Engineer: The target is PasI (RatB), the antitoxin of the RatAB toxin-antitoxin module from Sporomusaceae.

Target sequence: MKQITIEIQCRLPADKKTLSLQASPGATVAEVLAEAGLTGISEAIVVYNGQAVCPDDKLTADGVIIILPLLCGG

Starting nanobody, numbered sequentially along the chain: EVQLVESGGGTVQPGGSLRLSCEVSGTFIEILLGGWDRQAPGKQRELVATIYINGEIDYADSVKGRFAISRDKDKNTVYLEMNNLKPEDTAVYYCDVITVNLITHRYEESWGQGTQVTVSS

Folding the sequences together gives this model.
């Protein structure tokens, strides 16, 4: 099974980093973020290849995950 | 497709001030994150300042207290006010924005072409 390449750009005020990793097609967003050490992220939007995604969504192709702060302010 | 218009660069003496602008064009476009990176000759690109849609702002240590980032939502423009400029601030400054299209719900990152800032006596 061919691996896919995922670039992860964390664009949070408290945690800014970019890294790249290999995943199996069908790995979930949550699994890939956990492998990257980005577990426990709260109040964030996760974008995969231009679309907002949920932790249980699956990654099917090479691409970019961008992690952004939620819009909501207080 | 999002288009960026950068302006405001130039040459100033040490201690001078400049204001950079980055206007984001496009209908139904919201800026989620805006900011600047800079790259001096022969050096790695470095993050300078970021303003987030939730109102948070982050600065590189080297510019804290001298630079101020702001956003005008009505004009979809991000500004970087640079005060007390030093020779080490000399670089090409690149606007970096992440936007969402409110109709299509597509997210996009866009970079400007770069604006030269030169600080010399």
């Amino acid at each position: 099974m061919k691996q896919i390449t995922i670039e992860i750009q964390c664009r949070l005020p408290a945690d800014k980093k970019t890294l790249s990793l290999q995943a199996s097609p069908g790995a979930t967003v949550a699994e890939v973020l956990a492998e990257a050490g980005l577990t426990g992220i709260s109040e964030a939007i996760v974008v995969y290849n231009g679309q907002a995604v949920c932790p249980d969504d699956k990654l099917t192709a090479d691409g970019v995950i961008i992690i952004l702060p939620l819009l909501c302010g207080g | 497709e999002v288009q960026l218009v950068e302006s405001g660069g130039g040459t100033v003496q040490p201690g001078g001030s400049l204001r950079l602008s980055c206007e984001v064009s496009g209908t139904f476009i919201e800026i989620l994150l805006g900011g600047w990176d800079r790259q001096a000759p022969g050096k790695q690109r470095e993050l300078v300042a970021t303003i987030y849609i939730n109102g948070e702002i982050d600065y590189a240590d080297s510019v804290k207290g001298r630079f101020a980032i702001s956003r005008d939502k009505d004009k979809n423009t991000v500004y970087l006010e640079m005060n007390n400029l030093k020779p080490e601030d000399t670089a090409v400054y690149y606007c970096d924005v992440i936007t969402v299209n409110l109709i299509t719900h597509r997210y996009e990152e866009s970079w400007g072409q770069g604006t030269q800032v030169t600080v010399s006596s």

Analyst: All the structures and binding outcomes here are computed predictions, not measurements.

Engineer: What does N54Q do in the binder's CDR2?

Analyst: It scores about level with the starting design, which remains the running best. N54 only grazes the target's stretch from P69 to C72. The longer glutamine reaches a hydrogen bond with the backbone of target L70, but that brings no predicted advantage.

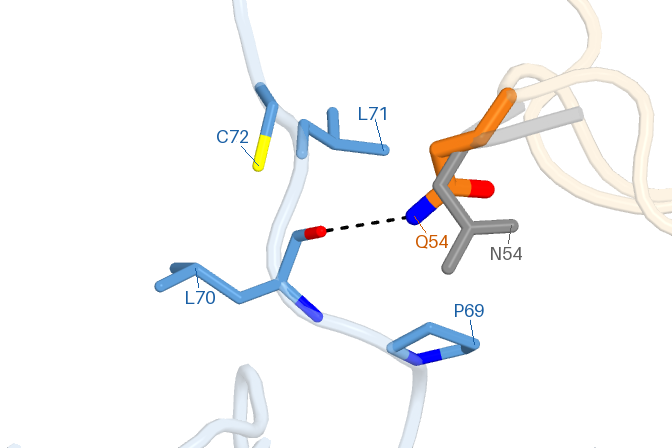
N54Q beside target P69, L70, L71 and C72, with the old side chain in gray, the new one in orange and target residues in blue. In every panel, a dashed line is a polar contact in that particular model; the discussion ignores those that don't recur across predictions.

Engineer: And H105L+Y107M, both in CDR3?

Analyst: That variant scores far below the running best, with no reliable pose. Binder H105 hardly meets the target, whereas Y107 lies against target V47, G50 and L68 and forms a backbone-to-backbone hydrogen bond with G50. Losing that ring is the likelier cause, though the pair doesn't separate the substitutions.

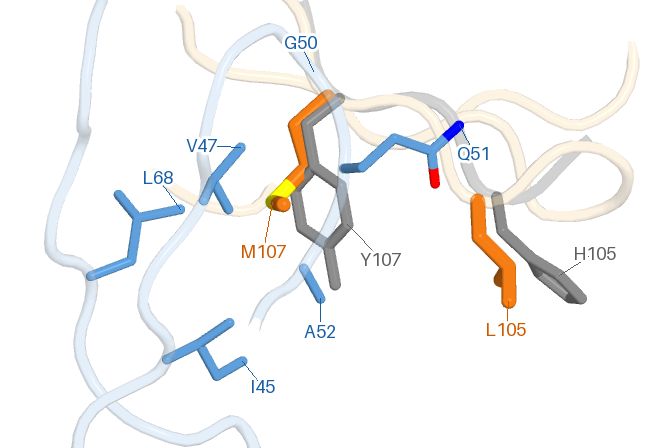
H105L+Y107M laid onto the earlier design's pose, near target V47, G50, Q51 and L68.

Engineer: How about F28A+Y107F?

Analyst: It scores on a par with the running best, so neither substitution is kept. Binder position 28, in CDR1, has no lasting target contact in either form. F107 preserves the tyrosine's packing and backbone hydrogen bond and also touches target I45 and A52. The hydroxyl looks dispensable on this largely nonpolar patch.

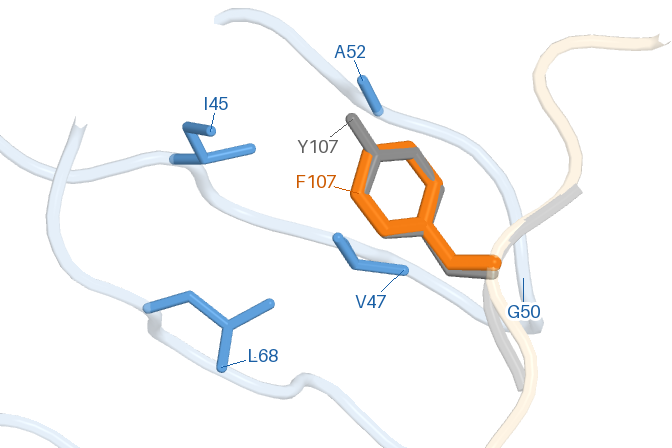
Y107F with target I45, V47, G50, A52 and L68.

Engineer: What happens with E109D in CDR3?

Analyst: It scores above the running best and replaces it. Both acids form a salt bridge with target R11, as does binder D96. Elsewhere, binder Y52 loses its packing on target L12. The shorter, less flexible aspartate may hold the charge pair more steadily, but the contacts alone don't explain the gain.

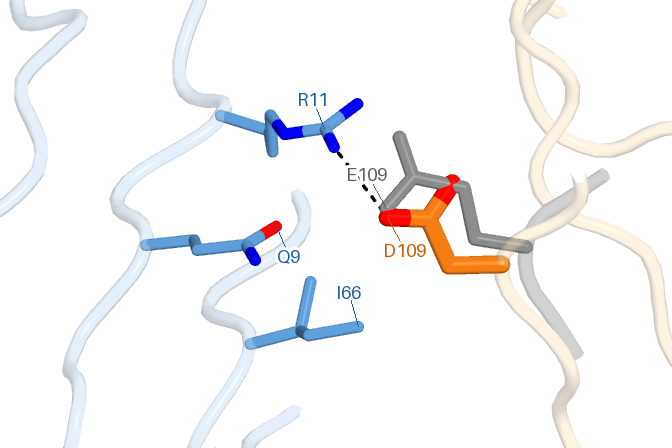
E109D near target Q9, R11 and I66.

Engineer: With D109 in place, what about L33Y+I98T?

Analyst: The pair scores below the running best and is dropped. In CDR1, Y33 rests against target R11 as the leucine does, and binder T50 and Y52 pick up contact with target K16. In CDR3, I98 fits against target R11, I66 and L68, while the smaller, more polar threonine keeps only L68. That lost packing is a plausible cause, though both substitutions come together.

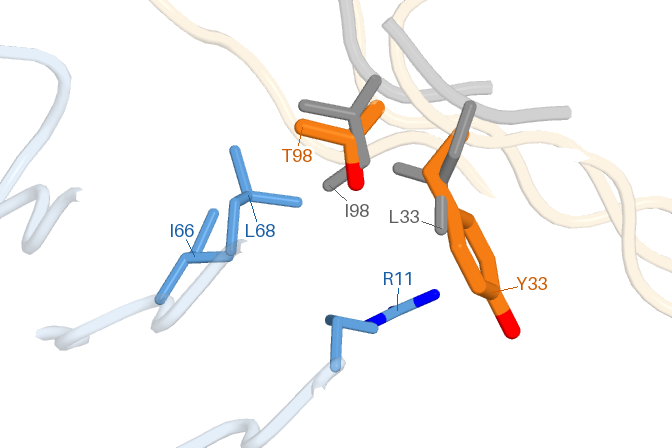
L33Y+I98T with target R11, I66 and L68.

Engineer: And F28A by itself?

Analyst: Its score is essentially that of the running best, which stays. Neither phenylalanine nor alanine at this binder position holds a steady contact with the target, so the ring seems to add little to predicted binding.

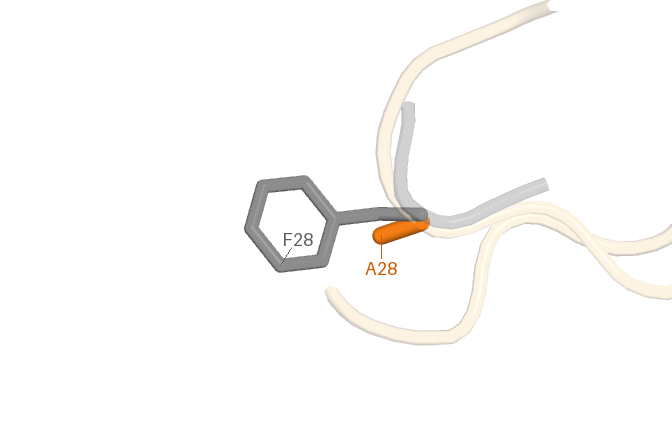
F28A, with no target residue close enough to be drawn.

Engineer: Where does Y52W+D96I land?

Analyst: Far below the running best, and no dependable pose emerges. Binder Y52, in CDR2, hydrogen-bonds to the backbone of target R11 and nestles against P13, P69 and L71. Tryptophan is bulkier and lacks its hydroxyl. In CDR3, isoleucine removes the charge that pairs binder D96 with target R11. Either change could be responsible.

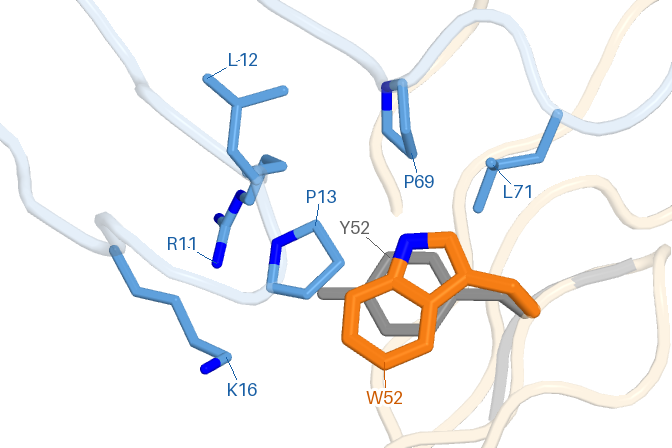
Y52W near target R11, P13, P69 and L71.

Engineer: What about Y52M alone?

Analyst: It too scores far below the running best, without a credible pose. Methionine is hydrophobic, but it offers neither a flat ring for the target's prolines nor a hydroxyl for hydrogen bonding. Hydrophobicity alone appears insufficient here.

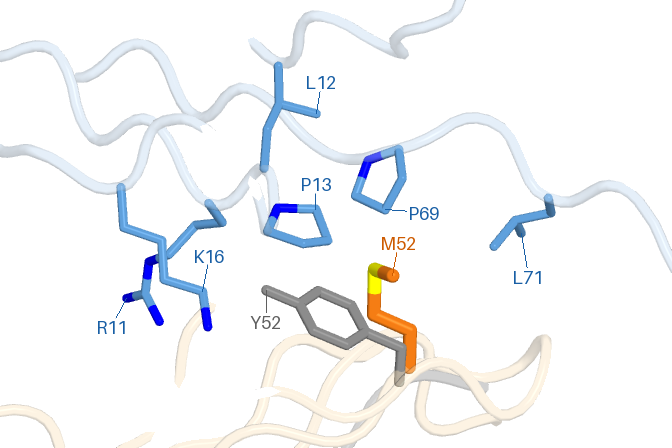
Y52M near target R11, P13, P69 and L71.

Engineer: How does L32Q+L33Y fare in CDR1?

Analyst: This variant scores above the running best, and both substitutions carry forward. Binder L32 only brushes target L68 and L71, and Q32 brushes just L68. Y33 keeps the packing on target R11, and binder T50 gains contact with target K16. An aromatic face suits arginine's flat, charged end, which may help, though this pair can't assign credit. It does make I98T the stronger suspect in the earlier L33Y+I98T result.

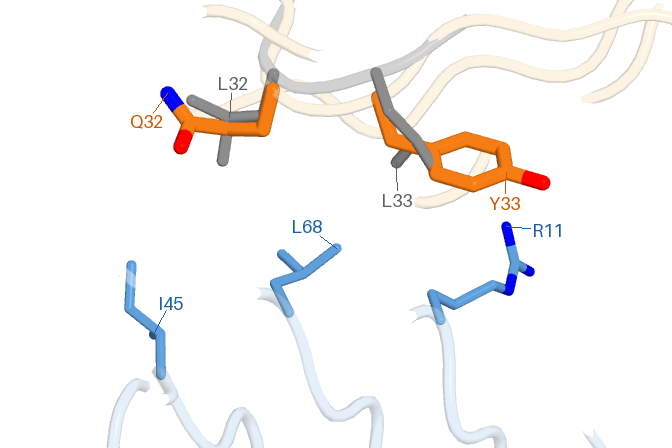
L32Q+L33Y with target R11, I45 and L68.

Engineer: What does Y107A do?

Analyst: It scores far below the running best, and the binder has no convincing pose. Alanine can still make backbone hydrogen bonds, but its methyl group can't cover target V47, G50 and L68. The ring's packing probably holds this part of CDR3 in place.

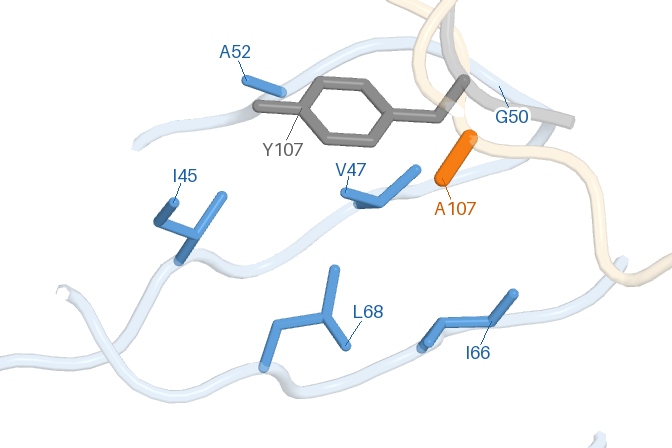
Y107A laid onto the earlier design's pose, near target V47, G50 and L68.

Engineer: And Y52L+I53K in CDR2?

Analyst: The score falls far below the running best. Binder L52 still reaches target P69 and L71, but loses the tyrosine's packing on R11 and P13 and its hydrogen bond to the R11 backbone. Binder K53 retains target L71 but lets go of G73. Binder E56 also parts from target P13, and binder I98 from target I66. The result fits a need for tyrosine at 52, although a charge beside the nonpolar L71 may contribute.

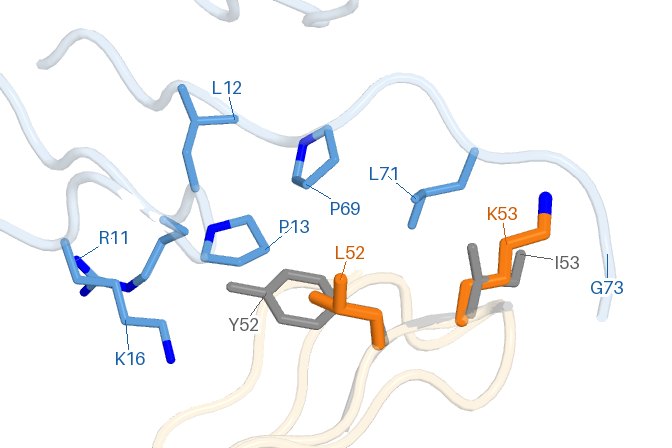
Y52L+I53K with target R11, P13, P69, L71 and G73.

Engineer: What about Y107F on its own?

Analyst: It scores about even with the running best, so the tyrosine stays. Phenylalanine covers the same target residues, V47, G50 and L68, and the backbone hydrogen bond with G50 persists. Set beside alanine, this suggests that the ring matters and the hydroxyl doesn't.

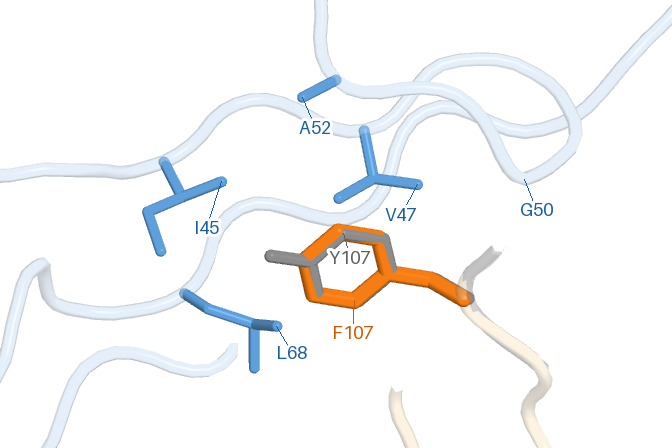
Y107F beside target I45, V47, G50, A52 and L68.

Engineer: Does Q32E change anything?

Analyst: The score hardly moves, and the running best keeps Q32. Glutamate skims target I45 as well as L68, without forming a salt bridge. This binder position seems peripheral enough to tolerate a negative charge.

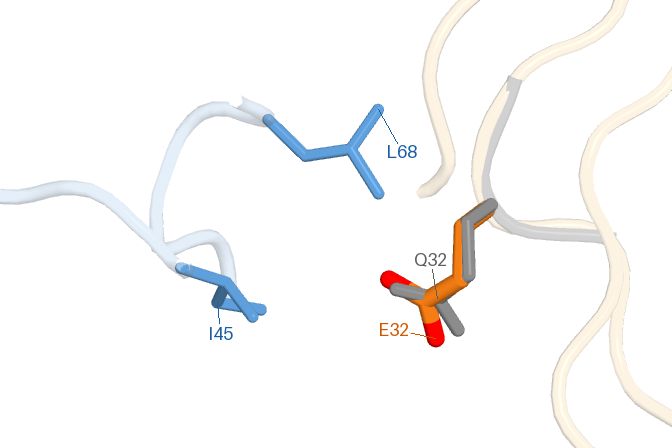
Q32E near target I45 and L68.

Engineer: What comes of Y33L+Y107F?

Analyst: That combination scores below the running best. Binder F107 keeps the tyrosine's contacts, but L33 only grazes target R11 and L68, and binder T50 loses target K16. Since Y107F alone is neutral on this same design, the drop points to position 33. It suggests that Y33 against target R11 accounts for at least part of the gain from L32Q+L33Y.

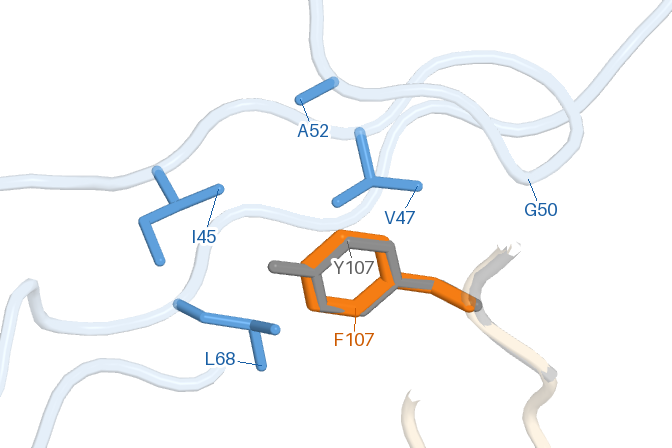
Y107F among target I45, V47, G50, A52 and L68.

Engineer: How does I98E do?

Analyst: It scores far below the running best and yields no trustworthy pose. An acid near target R11 might seem attractive, but binder D96 and D109 already pair with that arginine. I98 supplies nonpolar packing against it and against target I66 and L68. Glutamate would probably bury a charge there and crowd the other acids.

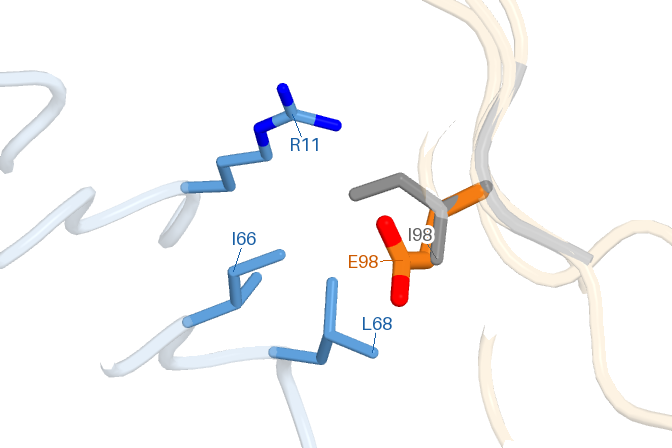
I98E near target R11, I66 and L68.

Engineer: And D58T in CDR2?

Analyst: It scores above the running best and takes its place. Binder D58 forms a salt bridge with target K16. Threonine exchanges that for a hydrogen bond to K16 and packing against both K16 and P13. Exposed salt bridges often contribute little because water competes for the charges, so a side chain with both a hydroxyl and a methyl may suit this spot better.

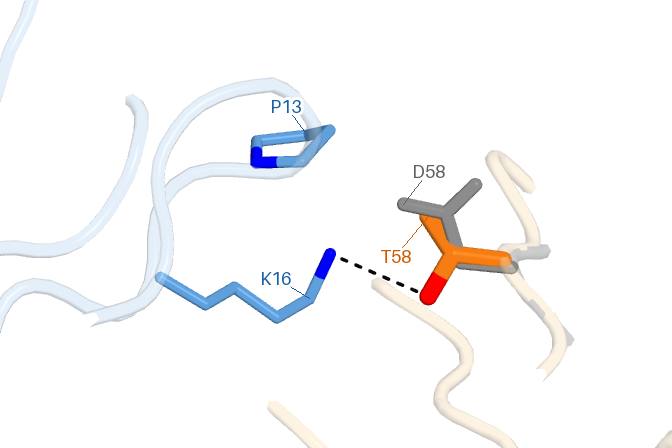
D58T with target P13 and K16.

Engineer: With T58 present, what does Y107F do?

Analyst: Again it scores level with the running best, and Y107 remains. Packing on target V47, G50 and L68 and the backbone hydrogen bond with G50 are unchanged, so the two rings still look interchangeable.

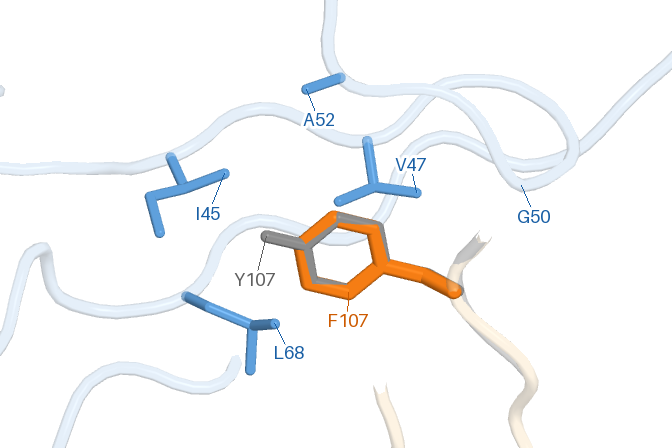
Y107F against target I45, V47, G50, A52 and L68.

Engineer: Which design is best overall?

Analyst: The one carrying L32Q+L33Y+D58T+E109D. It scores far above the starting design, and its predicted interface is moderately confident.

Final sequence: EVQLVESGGGTVQPGGSLRLSCEVSGTFIEIQYGGWDRQAPGKQRELVATIYINGEITYADSVKGRFAISRDKDKNTVYLEMNNLKPEDTAVYYCDVITVNLITHRYEDSWGQGTQVTVSS

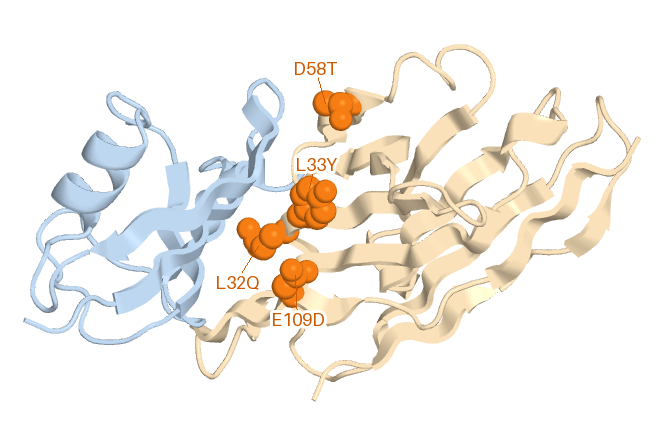
The whole final complex, with the target in pale blue, the binder in pale orange and side chains that differ from the start as orange spheres.

Engineer: So what does this target want from a binder?

Analyst: The predictions favor surrounding target R11 with both charge and packing. Binder D96 and D109 supply the salt bridges, with aspartate preferred over glutamate at 109, while Y33 and I98 lie against the arginine. Position 98 also covers target I66 and L68, and appears to need a nonpolar side chain.

They also favor aromatic anchors at binder 52 and 107. Y52 meets target P13, P69 and the R11 backbone, and every variant replacing it scores far below the running best. At 107, either tyrosine or phenylalanine covers target V47, G50 and L68, while neighboring binder R106 hydrogen-bonds to the backbone of target N49. Near target P13 and K16, threonine is favored over aspartate at binder 58. Binder L47 and T50 also rest on K16, and binder I53 and N54 on target L71.

The modelled outcomes argue against removing either anchor's ring, putting an acid at 98 or returning 33 to leucine. The changes at binder 28 and 54, and the added charge at 32, make little predicted difference.